Designing a nanobody against GrlR

The target was GrlR, a negative regulator of type III secretion from Pseudomonadota: MTVEALWSVEFVSNAGDVGAGVAIFENGNIYGGDGTYYYTGKYKIANSQVDATVKVVHYAGQPLSIFGHDPQPFDLTIGGPVSDSVMNLAGIRMDDVSKHMGLRLTKRAELP

The starting nanobody, numbered sequentially along its chain, was: EVQLVESGGGLVQAGGSLRLSCVASGIDVSRSFLAWYRQPPGNERDWVATIYRSKTVYADSVKGRFTVSRDNAKNTLYLQMNSLEPEDTATYYCWDYFRFIWGQGTLVTVSS

Computed backbone of the complex, before any changes:
Amino acid sequence: MTVEALWSVEFVSNAGDVGAGVAIFENGNIYGGDGTYYYTGKYKIANSQVDATVKVVHYAGQPLSIFGHDPQPFDLTIGGPVSDSVMNLAGIRMDDVSKHMGLRLTKRAELP
Amino acid sequence: EVQLVESGGGLVQAGGSLRLSCVASGIDVSRSFLAWYRQPPGNERDWVATIYRSKTVYADSVKGRFTVSRDNAKNTLYLQMNSLEPEDTATYYCWDYFRFIWGQGTLVTVSS
Repeated sequence: MTVEALWSVEFVSNAGDVGAGVAIFENGNIYGGDGTYYYTGKYKIANSQVDATVKVVHYAGQPLSIFGHDPQPFDLTIGGPVSDSVMNLAGIRMDDVSKHMGLRLTKRAELP
Repeated sequence: EVQLVESGGGLVQAGGSLRLSCVASGIDVSRSFLAWYRQPPGNERDWVATIYRSKTVYADSVKGRFTVSRDNAKNTLYLQMNSLEPEDTATYYCWDYFRFIWGQGTLVTVSS
């Protein structure tokens, strides 16, 4: 499982807003967050592609995501090619596909 | 090296049509997360349309008038623009969400 690690995440929404966070991929699960939202989800890998579903939940600060005012939880479908060091993935809101983003994940640490 | 090159811009009268091209090198358009953006004179870049896998989404301002498509054999992304309005005047850019790269842009001017 080459994707099992702690990753930094940089993301750019289709509105041009940027953000960053961290995520852990471990045993088919995703855990992570930033200063405002936390993330939980599941992933699968097949044919050198990752596919994931991630729930995003406000926990602190202003409920402003890279998509705007988001006080309620929302779900993302995430997918793209796997890599050992950098993964470039698509993120799409399940409730509104017109809200989407690019994600750049960079491997930062192996899991203990 | 990854490169995106837009072409097909020009001067067109209101109500007219244009097709823009974005030729890619160093990436496979069929497996990429690609979008068209536009930058009206003196303004920020605005999202226009996105294509990923077999799905397309459009900004409300262009729905029903613009169609994004691709030709995998030519490794080219297209934007078919119909029923053009003066408010569509902008430099149009191709964007790769996976690699965070822009093309150089192609200018579209719609005269009244």

All structures and binding outcomes here were computed, with no affinity measurements behind them.

The first round made K55L in the binder's CDR2, which pushed predicted binding sharply upward. K55 had held no lasting contact, whereas L55 packed against the target's I92 and V97, and the binder's F33 also picked up target M101. Leucine probably suited this hydrophobic patch better than a charged lysine. The variant became the running best.

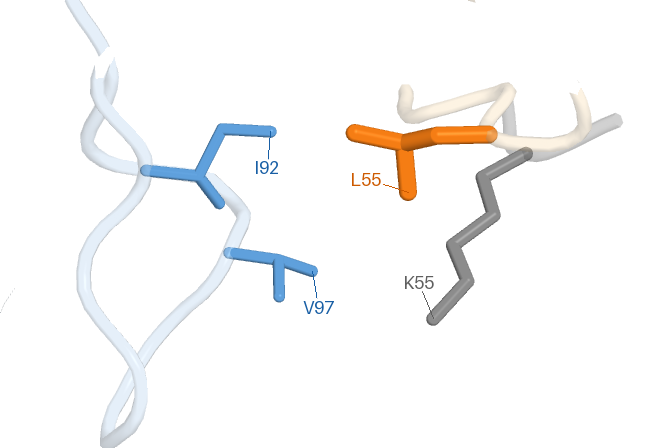
K55L beside target I92 and V97, with the old side chain gray, the new one orange and target residues blue. Only one of the repeated predictions is pictured each time, with dashes for its possible hydrogen bonds; only those that persist from model to model count as bonds in the text.

Where R99N was made in CDR3, in round two, predicted affinity was preserved. Arginine and asparagine both only grazed the target's R104, which suggested that this side chain contributed little. The running best was unchanged.

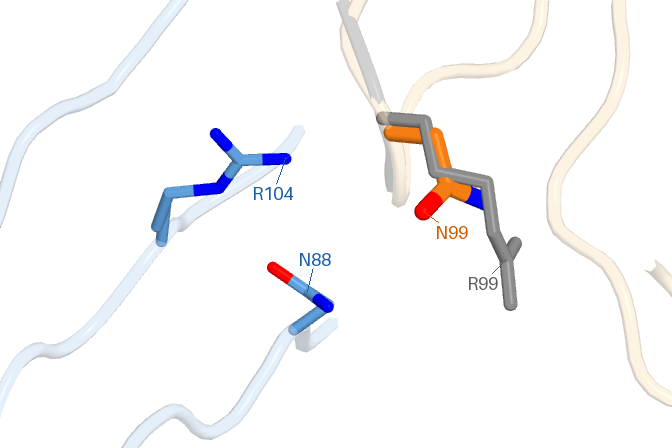
R99N with target N88 and R104.

Round three edited CDR2 by Y52V, and the binder was predicted to bind much less strongly. Y52 had hydrogen-bonded to the backbone of target G79 and packed against A90 and I92, but valine merely brushed I92. It was probably too short to cover this surface, and the change was dropped.

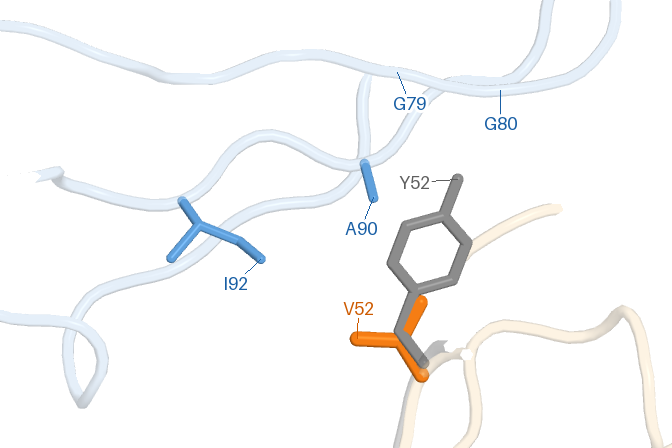
Y52V with target G79, G80, A90 and I92.

In round four, the model indicated that F100R in CDR3 likely enhanced binding. F100 had rested on the target's V12 and R104. Arginine still packed against R104 and added a hydrogen bond to the backbone of target E10. It also brought a positive charge close to that of R104, so the contacts gave no simple reason for the gain. The change joined the running best.

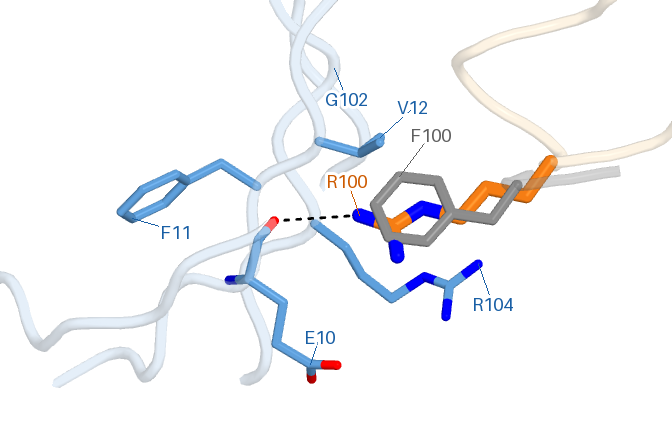
F100R with target E10, V12 and R104.

Round five combined F33V in CDR1 with R53Y in CDR2 and pushed predicted binding far downward, leaving no reliable pose. F33 had covered the target's A90, H100, M101 and G102, while R53 had made a hydrogen bond to target Q49 and a salt bridge to D51. Either shrinking the ring or removing the charge could have been responsible. Both changes were discarded.

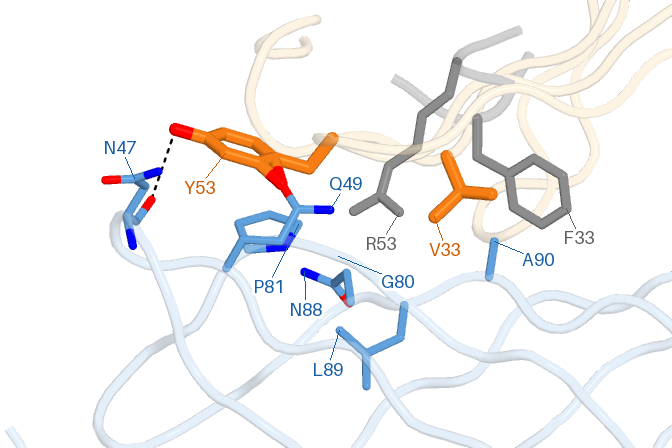
F33V and R53Y with target residues including Q49, N88 and A90.

With Y52P, in round six, predicted affinity fell steeply, and the binder could not be placed with confidence. Proline had neither tyrosine's reach toward target A90 nor its hydroxyl for the G79 backbone, and it may also have distorted CDR2. Like valine, it was a small replacement for a large ring, and it was not kept.

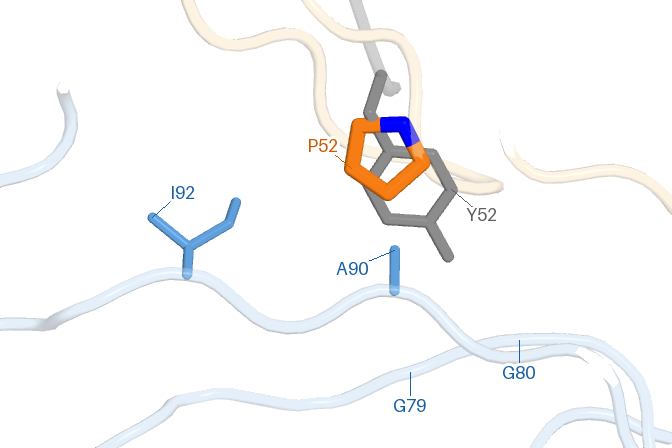
Y52P with target G79, G80, A90 and I92.

Edited by R31F in CDR1 and F98V in CDR3, the binder of round seven was expected to bind far less strongly, and its pose was uncertain. R31 had only skimmed the target's Q49, but F98 had sat against target P81, N88, L89 and A90. That made F98V the likelier cause, although the round could not separate the two. Neither went forward.

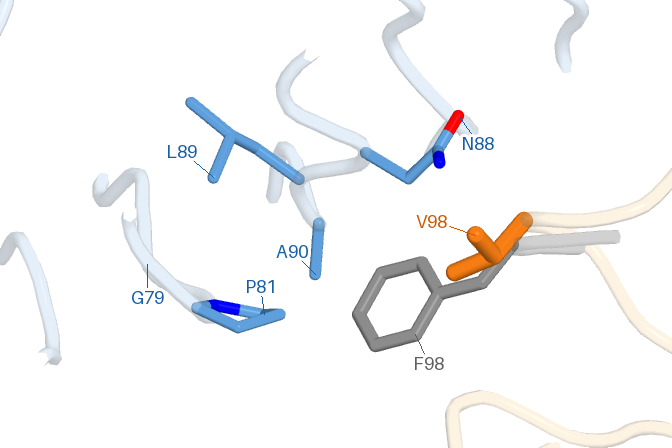
F98V, laid onto the earlier design's pose, with target P81, N88, L89 and A90.

Round eight tried V57Y in CDR2, which, according to the model, likely diminished binding greatly. V57 had fitted against the target's V97 and S98, and with tyrosine no dependable pose emerged. The ring may have been too bulky for the space, so valine stayed.

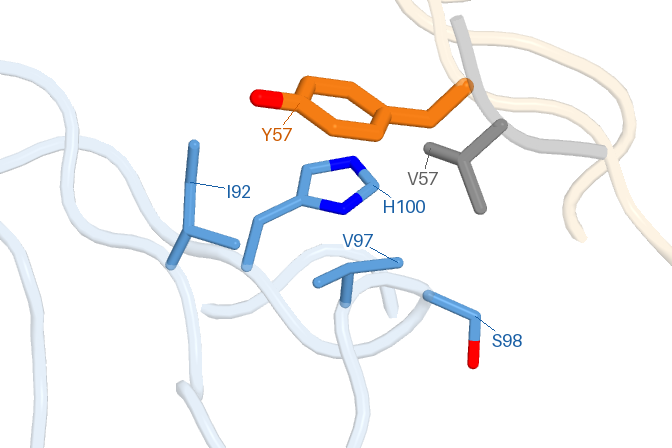
V57Y with target I92, V97, S98 and H100.

In round nine, F98L alone drove predicted binding a long way down, with no convincing placement on the target. Leucine was still hydrophobic, so the patch from target P81 and N88 to A90 seemed to need the size or flat face of phenylalanine too. F98 was retained.

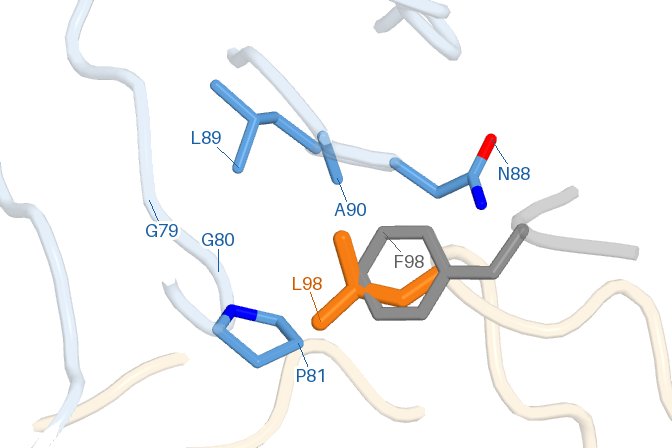
F98L with target P81, N88, L89 and A90.

When round ten introduced T50K in CDR2, computed affinity dropped heavily and the pose became unreliable. T50 had both packed against the target's H100 and hydrogen-bonded to it. A long, charged lysine probably could not fit where that short polar side chain had been, and it was set aside.

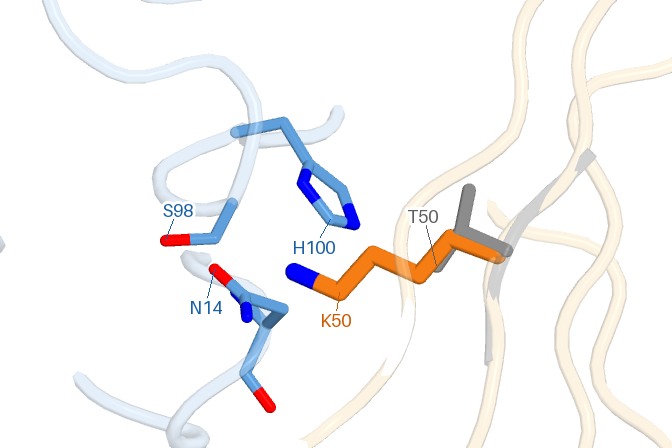
T50K, laid onto the earlier design's pose, with target N14, S98 and H100.

Round eleven paired F98L with R100F, and the binder was predicted to bind much more weakly. This time there was a pose. L98 packed against target N88, L89 and A90 and made a backbone hydrogen bond to N88, but missed P81. F100 lay on target V12, G102, L103 and R104 without the bond to E10, and the binder's F33 lost target G102. Each change had been the less favored option in an earlier comparison, so both may have contributed. Neither was kept.

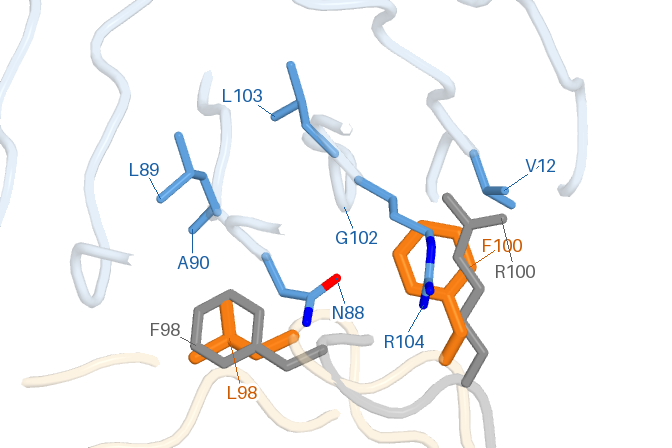
F98L and R100F with target V12, N88, L89, A90, G102, L103 and R104.

By the model's account, Y97F in CDR3 likely improved binding in round twelve. Both rings packed against the target's N14, H100 and G102, so the contacts did not explain the difference. Possibly the tyrosine hydroxyl had been partly buried without a good partner. F97 entered the running best.

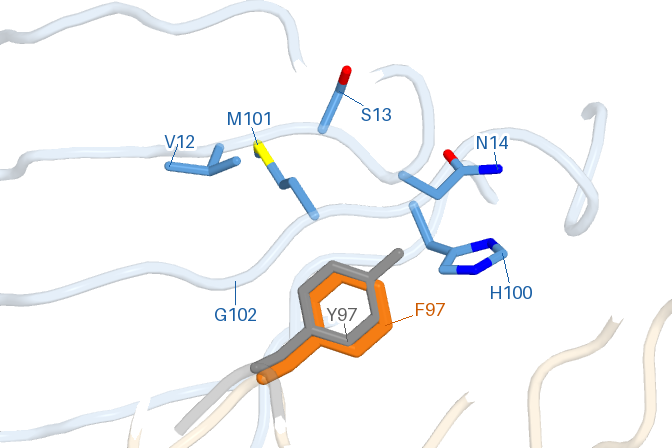
Y97F with target N14, H100 and G102.

Round thirteen made Y52W together with R99N, and predicted binding moved upward. Tryptophan gave up the hydrogen bond to target G79 but spread across G79, G80, A90 and I92. Glycines leave a strand's backbone exposed, which can suit a broad, flat ring. N99 still hardly reached target R104, while the binder's F98 gained a backbone hydrogen bond to that residue. Since R99N had been neutral earlier, Y52W was the likelier source of the gain, though it was never tried alone. Both were carried forward.

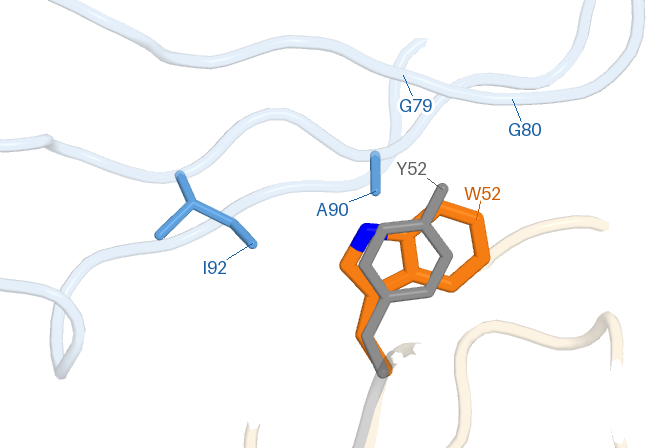
Y52W with target G79, G80, A90 and I92.

Where round fourteen made R100W, modelled affinity held about level. Tryptophan packed against the target's E10, V12 and R104, losing the hydrogen bond to E10 but also removing the like charge beside R104. Those effects may have offset each other. The running best kept arginine.

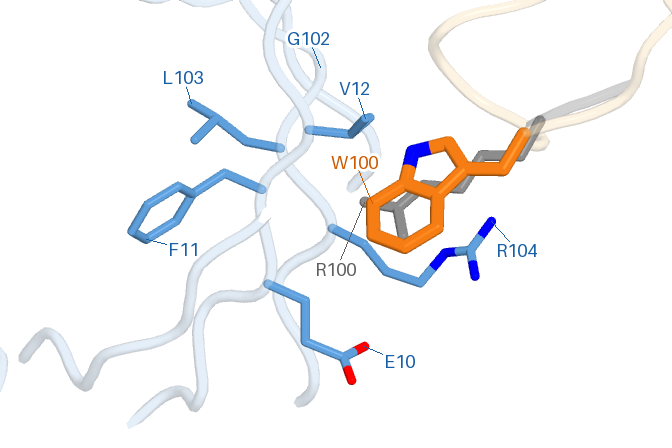
R100W with target E10, V12 and R104.

Edited by R100K in round fifteen, the binder was expected to bind about as strongly as before. Lysine made only a glancing contact with target V12, and the backbone bond from the binder's F98 to target R104 disappeared. With arginine, tryptophan and lysine all comparable, neither positive charge nor the E10 bond looked essential, and the earlier gain over phenylalanine remained unexplained. R100 stayed.

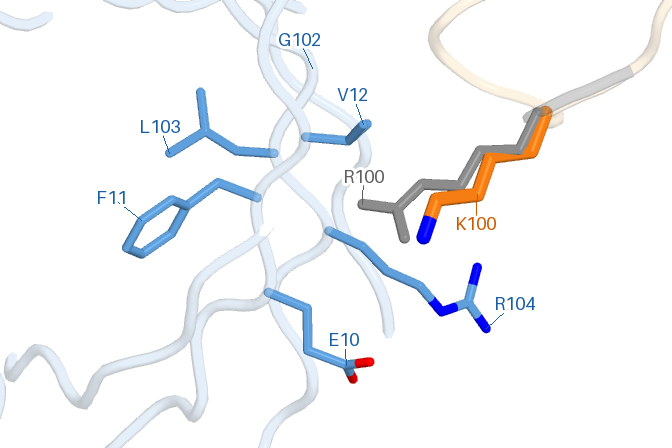
R100K with target E10, V12 and R104.

In round sixteen, the model suggested that R53K with F97Y likely weakened binding. Lysine kept the charge but scarcely met target D51, losing the salt bridge and the hydrogen bond to Q49. Y97 touched the same target residues as F97, yet it undid an earlier favorable change, so the loss could not be assigned to R53K alone. The pair was dropped.

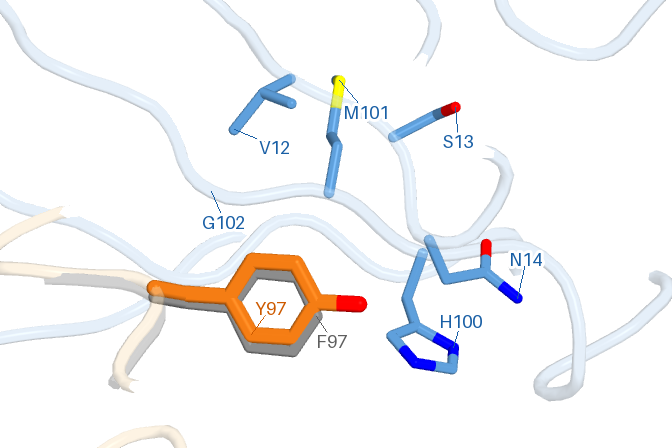
F97Y with target N14, H100 and G102.

Round seventeen reversed a CDR1 charge with R31E, which moved predicted binding essentially nowhere. Neither side chain held a persistent contact with the target, so the position probably lay outside the working interface. The change was not adopted.

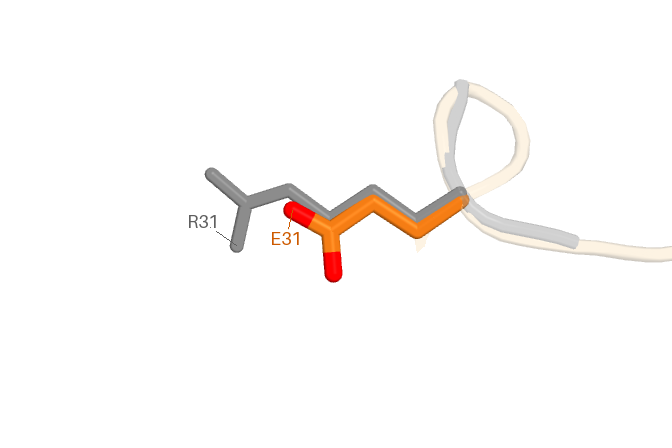
R31E, with no target residue close enough to be drawn.

With R53W, in round eighteen, predicted affinity fell sharply and no trustworthy pose remained. Tryptophan could not replace arginine's salt bridge to target D51, and its bulk may have fitted poorly beside Q49. Every variant that replaced R53 had now fared worse, consistent with a need for arginine's charge and reach. The running best stood.

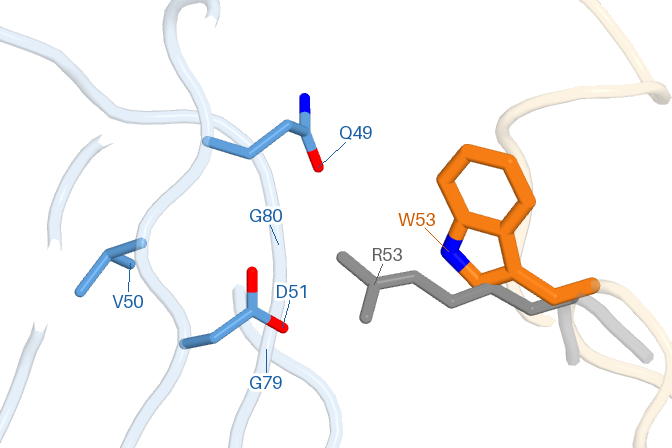
R53W, laid onto the earlier design's pose, with target Q49 and D51.

The best design overall came from round thirteen and carried Y52W, K55L, Y97F, R99N and F100R. It had a confidently modelled interface and was predicted to bind far better than the start. Its sequence was: EVQLVESGGGLVQAGGSLRLSCVASGIDVSRSFLAWYRQPPGNERDWVATIWRSLTVYADSVKGRFTVSRDNAKNTLYLQMNSLEPEDTATYYCWDFFNRIWGQGTLVTVSS

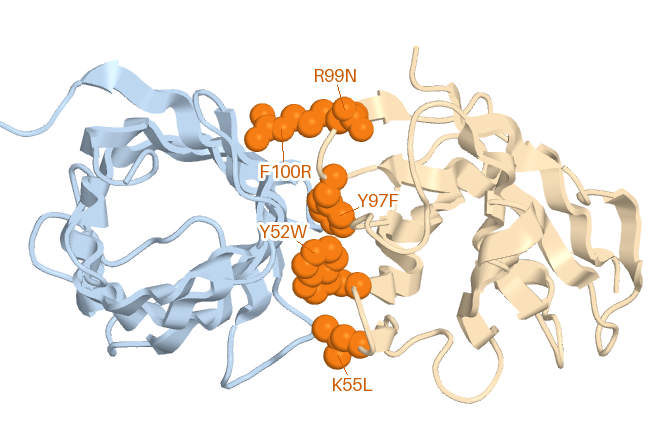
The final complex, with the target pale blue, the binder pale orange and the side chains that differ from the start as orange spheres.

Overall, the predictions favored a binder that covered GrlR's strands with aromatic rings. These were W52 over target G79, G80, A90 and I92, F98 against target P81 and N88 to A90, and phenylalanine rather than tyrosine at binder position 97, against target N14, H100 and G102. F33 also packed against these strands, though it was never changed alone. Near target V97, the predictions favored aliphatic side chains, with leucine at binder position 55 and a compact valine at 57.

The favored polar contacts were the binder's R53 with target Q49 and D51, and its short T50 with target H100. Framework residues Y37 and W47 met target N14 but went untested. Binder position 100 accepted arginine, lysine or tryptophan, while 31 and 99 tolerated the single changes tried there. The predictions argued against shrinking the rings at binder positions 52 and 98, putting large side chains at 50 or 57, and giving up the arginine at 53.